Designing an antibody Fv against the truncated hemoglobin GlbO

The surface this antibody covers on GlbO, a group 2 truncated hemoglobin, consists of a histidine-bearing loop and the helices around it, which present both charged and hydrophobic side chains. All structures and binding effects here are computed estimates, untested by experiment.

Target sequence: MSQMSVEELYEHLGEDQLQRLIAAFYSRVKSDDILRPMYPADDFSGAEYRLKEFLVYRLGGPQRYLEERGHPALRMRHAPFAIDQSARDRWIELMNQAMLEVDLPTEAAEILKSFFDQMATFLINRAG

Starting design: VH: EVQLVQSGAEVKKPGASVKVSCKASGYTFTIYFMHWVRQAPGQGLEWIGGIYPGVGRTFYRRKFQGRVTMTADTSTSTVYMELSSLRSEDTAVYYCARGDEFTEFNMHYWGQGTLVTVSS VL: DVQVTQSPSSLSASVGDRVTITCRSSQSISNGYLFNFLSWYLHKPGKAPQLLIYEVSKRASGVPDRFSGSGSGTDFTLTISSLQPEDFATYYCQQFEKNQGTFGQGTKVEIK

Modelled complex:
């Protein structure tokens, strides 16, 4: 079987697996000294929902994210936050831990790691 | 390889409508925003609007609201731009263009252009 | 709507010259350091436009390093460090704001 594309992952993982992944990630963000201050304390479930819906859309699932929010506009939506290399690295570290916790299939995890690496790097908006 | 292939040139009379197509290949059609841009003779580039093909959500430049309709057919990976109530100043080359992976605003891939001529 | 104004409207230059084109936006949405979807395009007659620079200063894939972009706030610059014969074209800046794209009026670069 040829290597899956990132846009095929929703079909293989499903909504519930993606929800568990994102929940595991956000449980770690809640106690993280670098990332926690970047999120409003009273809107954590909103941030969790938005990231999950964005991933569902990007991985080839239902496009509720676009219906609700329009343009993804990732740069624009992250502009208020100071995202430097250390924030990017911590985001990746916590996401990798979440992927291990929910025990994603090996091929899907490798594809997601590459996708997350590219996306997190794209969102850096401070030199350091 | 990402490719955008547009329909052929059109000649129309004032008051008519034109529908230009843009067939996409080499990528997942439903994920990426598709722009439409035009250039009238002797003029600069002008953004018209765009569409997310999977859900049909459109964004139009204010000046074209009410005259432009963008649609998509996911079964053929094709977007359409229809411009109604044509005037001579709508004579232009019309381009479709697609954004990059993480930003919809960078028009990195372009169709070859479709000349639309509006004359009496 | 954001207005985007380029300067100059046209210029003539020789091969090897340094060329500078400026772009001014009528306003900035949030602040100049975080929110800048300003791009530069090259357009030759009979061809599709080509993305040169995105996000003020990032060179698109395949674009020679003689092209560079800079700026912040409302003022932005495209620089061609050593003009080549193939750089004869019209250059456009574009800014996206509030789901609207706005091109500058263009700068025609003629080689003499």
């Amino acid at each position: 079987m040829s290597q899956m594309s990132v846009e095929e992952l929703y079909e293989h993982l499903g909504e519930d697996q993606l929800q568990r992944l994102i929940a595991a990630f956000y449980s770690r963000v809640k106690s993280d000294d670098i990332l926690r201050p970047m999120y409003p304390a009273d809107d954590f479930s909103g941030a969790e929902y938005r990231l999950k819906e964005f991933l569902v859309y990007r991985l080839g699932g239902p496009q509720r994210y676009l219906e609700e929010r329009g343009h993804p506009a990732l740069r624009m939506r992250h502009a208020p936050f100071a995202i430097d290399q250390s924030a990017r690295d911590r985001w990746i570290e916590l996401m990798n831990q979440a992927m291990l916790e929910v025990d994603l299939p090996t091929e899907a995890a490798e594809i997601l790691k590459s996708f997350f690496d590219q996306m997190a790097t794209f969102l850096i908006n401070r030199a350091g | 390889e990402v490719q955008l292939v547009q329909s052929g040139a059109e000649v129309k009379k004032p008051g008519a409508s034109v529908k230009v197509s843009c067939k996409a290949s080499g990528y997942t059609f439903t994920i990426y925003f598709m722009h439409w841009v035009r250039q009238a003779p002797g003029q600069g580039l002008e953004w018209i609007g765009g569409i997310y093909p999977g859900v049909g959500r459109t964004f139009y430049r204010r000046k074209f609201q009410g005259r432009v309709t963008m649609t998509a057919d996911t079964s053929t990976s094709t977007v359409y731009m229809e411009l109604s109530s044509l005037r001579s100043e709508d004579t232009a080359v019309y381009y479709c263009a697609r954004g990059d992976e993480f930003t919809e605003f960078n028009m990195h891939y372009w169709g070859q252009g479709t000349l639309v001529t509006v004359s009496s | 709507d954001v207005q985007v104004t380029q300067s100059p409207s046209s210029l003539s230059a020789s091969v090897g010259d340094r060329v500078t084109i400026t772009c001014r936006s009528s306003q900035s949405i949030s602040n100049g350091y975080l929110f800048n979807f300003l791009s530069w395009y090259l357009h030759k007659p009979g061809k599709a436009p080509q993305l040169l620079i995105y996000e003020v200063s990032k060179r698109a894939s395949g674009v020679p390093d003689r092209f560079s972009g800079s700026g912040s706030g409302t003022d932005f610059t495209l620089t061609i460090s050593s003009l080549q014969p193939e750089d004869f074209a019209t250059y456009y800046c574009q800014q996206f704001e509030k789901n609207q794209g706005t091109f500058g009026q263009g700068t025609k670069v003629e080689i003499k």

Numbering runs sequentially along each chain, not by an antibody scheme. Each mutant is made from the current lead, initially the starting design, and compared with it.

Heavy-chain Y32, in CDR-H1, only grazes target E7 and R58. Is Y32→I a gain, a loss or neutral for binding?

Result: A large predicted loss. The mutant has no reliable bound pose. Since the tyrosine hardly meets the target, its ring may instead support the antibody loop.

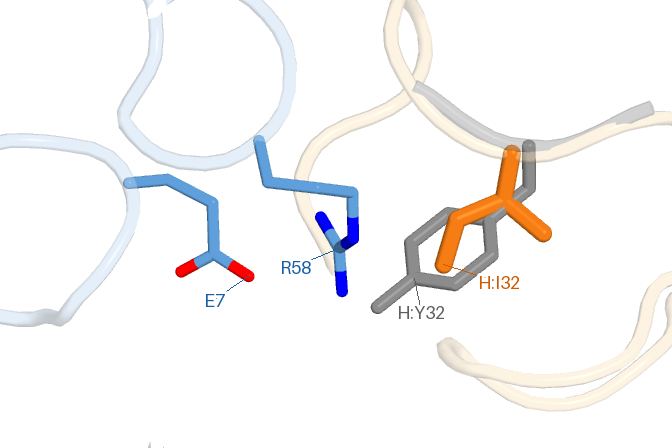
Heavy-chain Y32→I beside target E7 and R58, with the old side chain gray, the new one orange and target residues blue. Each close-up shows one of several predicted models, with close polar atoms joined by dashes; the description keeps to bonds found in a majority of the models.

Light-chain N99, in CDR-L3, rests against target H71. Does N99→S make a better, worse or equivalent binder?

Result: A worse binder, by prediction. Its placement is uncertain, so contacts cannot tell us why, though serine may be too short for this site.

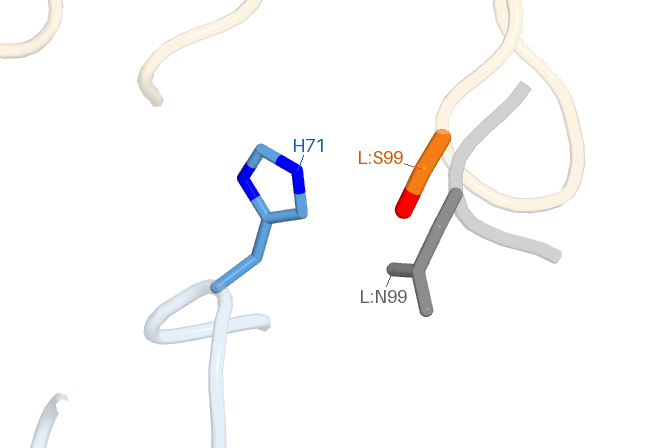
Light-chain N99→S beside target H71.

In CDR-H2, heavy-chain Y52 lies against target L66, H71 and P72 and hydrogen-bonds to H71, while heavy-chain R57 hydrogen-bonds to the backbone of target L66 and E67. How does Y52→T with R57→I look?

Result: Poor; modeled binding deteriorates sharply, and no clear pose emerges. Threonine lacks the ring's reach and isoleucine's side chain cannot donate hydrogen bonds, so either could be responsible.

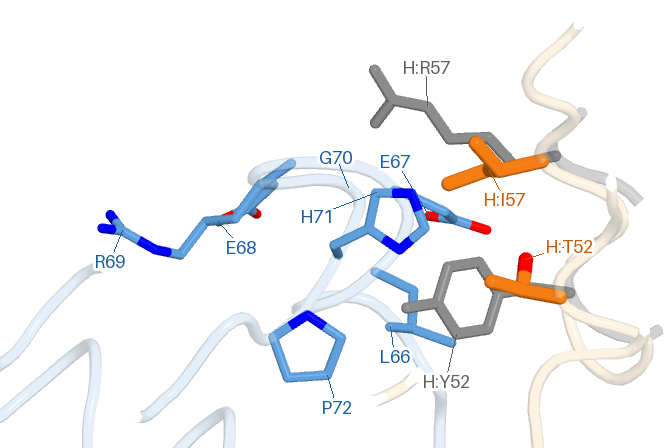
Heavy-chain Y52→T and R57→I, overlaid on the lead's pose, beside target L66 through P72.

Heavy-chain F33, in CDR-H1, also presses on target H71. Should we prioritize F33→Y when choosing binders to make?

Result: No; predicted binding falls steeply. The complex is poorly defined, but perhaps the added hydroxyl finds neither room nor a partner near the histidine.

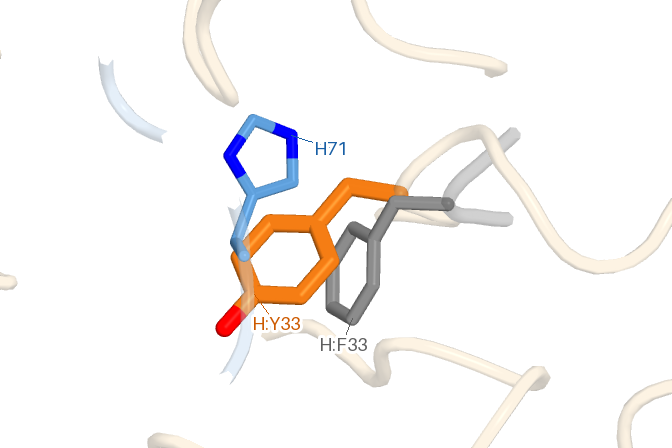
Heavy-chain F33→Y beside target H71.

Light-chain L34, in CDR-L1, contacts target N125 and R126. What happens to binding with L34→F?

Result: It is expected to deteriorate greatly. No dependable pose is found. A bulky, rigid ring may disturb how this antibody loop sits.

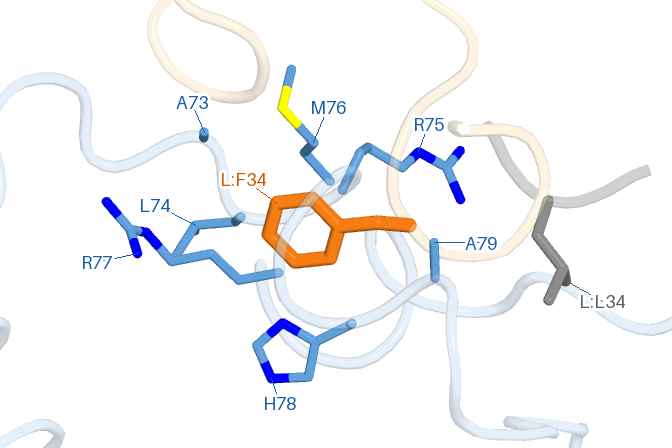
Light-chain L34→F, overlaid on the lead's pose, with target A73 through A79.

Heavy-chain V55, in CDR-H2, nestles against target Q63, L66 and E67. Would you label V55→K a gain, a loss or neutral?

Result: A large computed loss, with the pose unresolved. Lysine could in principle pair with target E67, but a compact, nonpolar side chain probably fits this spot better.

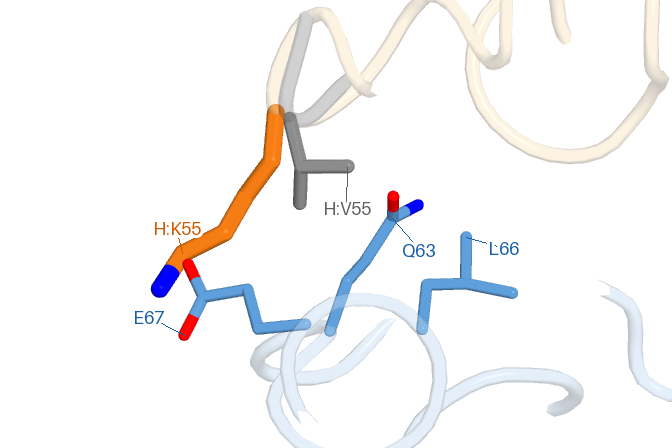
Heavy-chain V55→K, overlaid on the lead's pose, beside target Q63, L66 and E67.

Return to heavy-chain Y32, skimming target E7 and R58, and heavy-chain Y52, bonded to target H71. Is a mutant with Y32→W and Y52→W better, worse or equivalent?

Result: Far worse in the prediction, and not reliably placed. Tryptophan is larger and lacks tyrosine's hydroxyl, so aromatic character alone seems insufficient at one or both positions.

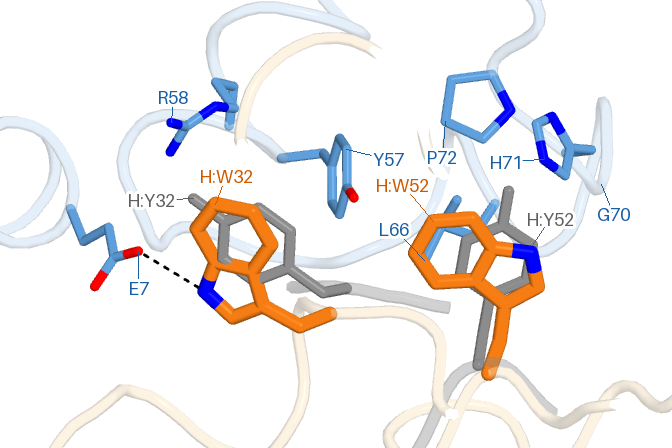
Heavy-chain Y32→W and Y52→W with target E7, R58, L66, H71 and P72.

Light-chain K58, in CDR-L2, holds its positive charge near that of target R75. How does K58→T look when paired with heavy-chain Y52→H, at the contact with target H71?

Result: Poor; computed binding drops a long way, leaving no trustworthy pose. Any relief from repulsion may be outweighed by losing the tyrosine, although neither mutation is tested alone.

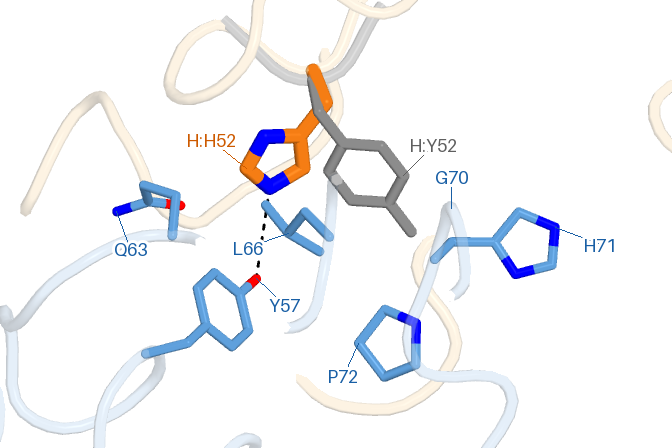
Heavy-chain Y52→H near target L66, H71 and P72.

Light-chain F37, in CDR-L1, leans on target R75. Should we prioritize F37→D together with heavy-chain Y52→E, which puts another acid beside target H71?

Result: No; expected binding is much weaker. The geometry is too uncertain to show any new charge pairs, and carboxylates plausibly cannot replace the packing surface of the rings.

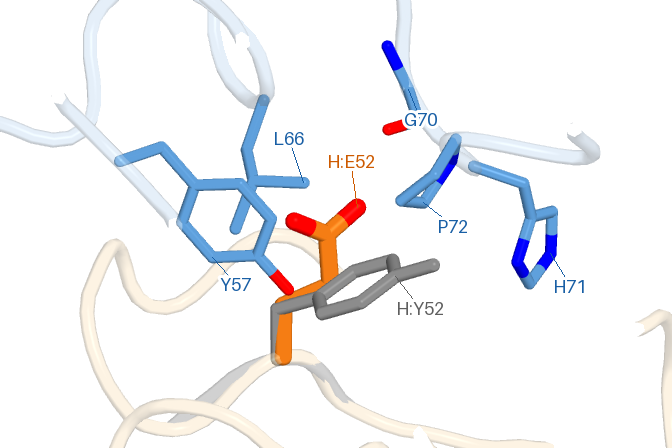
Heavy-chain Y52→E, overlaid on the lead's pose, near target L66, H71 and P72.

The current lead is still the starting design, with light-chain N99 against target H71. What happens when it carries N99→E?

Result: Binding is predicted to improve, and this mutant becomes the current lead. The glutamate only brushes target H71. Elsewhere, heavy-chain Y32 gains a hydrogen bond to target R58 and heavy-chain E101 packs against that arginine, while heavy-chain E104 loses its hydrogen bond to target H71. The benefit may therefore come indirectly, from a resettling of the interface.

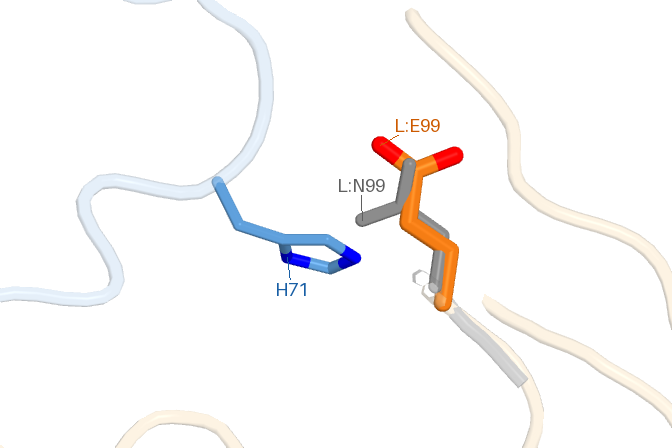
Light-chain N99→E beside target H71.

Heavy-chain F102, in CDR-H3, sits on a helical patch formed by target F115, Q118, M119 and F122. Is F102→V a gain, a loss or neutral?

Result: A large modeled loss, without a convincing pose. Valine is hydrophobic too, but probably too small to span this largely nonpolar patch.

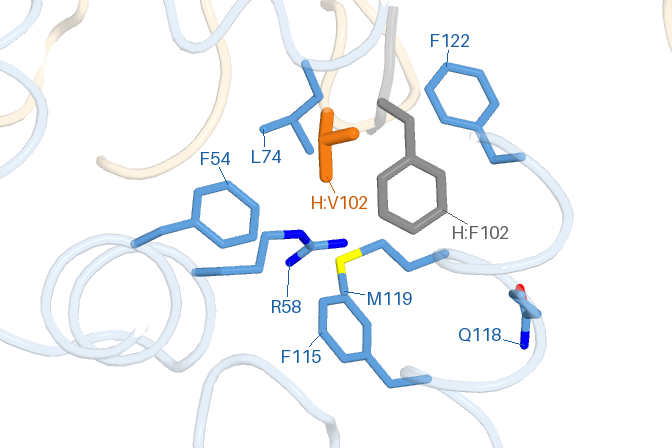
Heavy-chain F102→V among target F115, Q118, M119 and F122.

Heavy-chain V55 still touches target Q63, L66 and E67, and light-chain F37 now meets target M76 as well as R75. Does V55→T with F37→Y give a better, worse or equivalent binder?

Result: A far worse predicted binder, whose contacts cannot be assigned. Both mutations roughly preserve shape but introduce a hydroxyl, which may be costly to bury at either site.

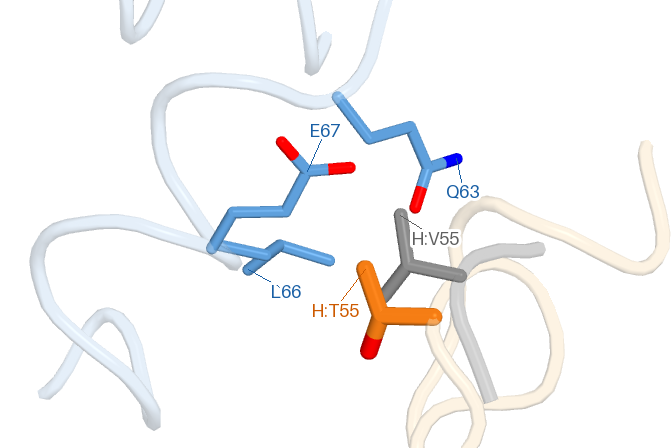
Heavy-chain V55→T beside target Q63, L66 and E67.

Heavy-chain I31, in CDR-H1, fits against target E7, Y57 and R58, with a backbone hydrogen bond to Y57. Light-chain F35, in CDR-L1, lies on target R75 and N125. How does I31→M with F35→N look?

Result: Poor; predicted binding deteriorates greatly. The methionine keeps the same neighbors but loses the backbone bond. The asparagine touches and hydrogen-bonds to target R75 but leaves N125. Light-chain E99 now packs against target H71, and heavy-chain Y32 loses its bond to target R58. The new contacts apparently fail to repay the lost ones, though we cannot blame either mutation alone.

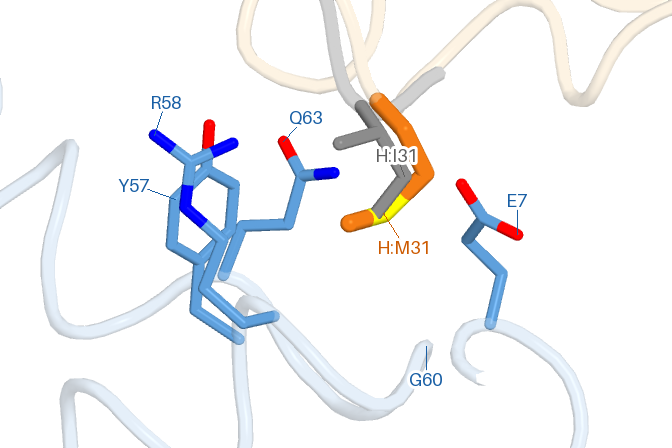
Heavy-chain I31→M near target E7, Y57 and R58.

In the current lead, neither light-chain N31 nor light-chain L34, both in CDR-L1, touches the target consistently. Should we prioritize N31→D with L34→N?

Result: Yes; predicted binding rises greatly, and both mutations join the current lead. Neither new residue makes a lasting target contact, so direct contacts do not explain the gain. Polar side chains may suit exposed positions or favor a useful loop shape, but their separate contributions are unknown.

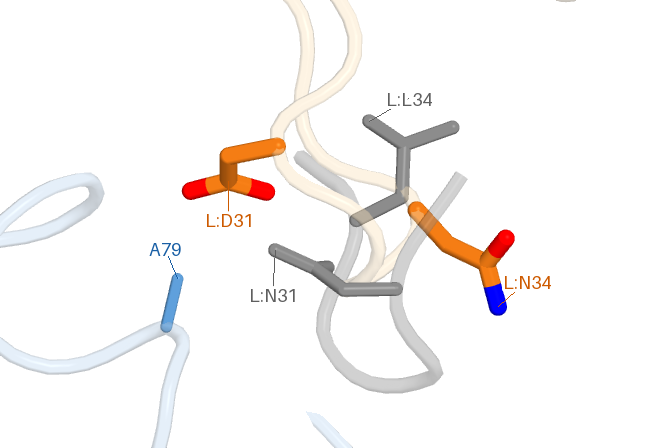
Light-chain N31→D and L34→N with target A79.

The best design overall thus carries light-chain N31→D, L34→N and N99→E with an unchanged heavy chain. Its interface is modeled confidently, and it is predicted to bind far better than the start.

Final design: VH: EVQLVQSGAEVKKPGASVKVSCKASGYTFTIYFMHWVRQAPGQGLEWIGGIYPGVGRTFYRRKFQGRVTMTADTSTSTVYMELSSLRSEDTAVYYCARGDEFTEFNMHYWGQGTLVTVSS VL: DVQVTQSPSSLSASVGDRVTITCRSSQSISDGYNFNFLSWYLHKPGKAPQLLIYEVSKRASGVPDRFSGSGSGTDFTLTISSLQPEDFATYYCQQFEKEQGTFGQGTKVEIK

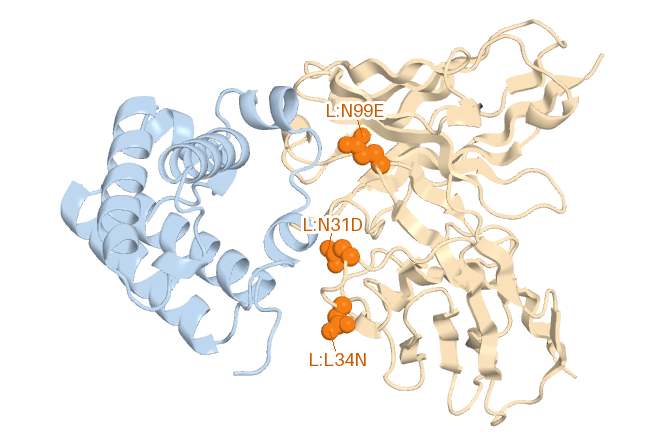
The final complex, with the target pale blue, the binder pale orange and side chains that differ from the start as orange spheres.

So what does GlbO want from a binder? The predictions favor aromatic rings around target H71, supplied by heavy-chain F33, Y52, F59 and F105, with Y52 adding a hydrogen bond. Nearby, they favor compact, nonpolar heavy-chain V55 and the backbone-binding reach of heavy-chain R57. Heavy-chain F102 provides a large hydrophobic ring for target L74, F115, M119 and F122, while branched heavy-chain I31 and acidic heavy-chain E101 hold target R58.

Light-chain Y33, F35 and F37 together lay aromatic surface over target R75, M76, A79 and P80, and light-chain E55 forms a salt bridge with target R75. The predicted gains lie at the margins: glutamate at light-chain 99, and aspartate with asparagine at light-chain 31 and 34. The models argue against shrinking the contact rings, adding hydroxyls or charges at nonpolar contacts, replacing heavy-chain Y32, or placing a bulky ring at light-chain 34.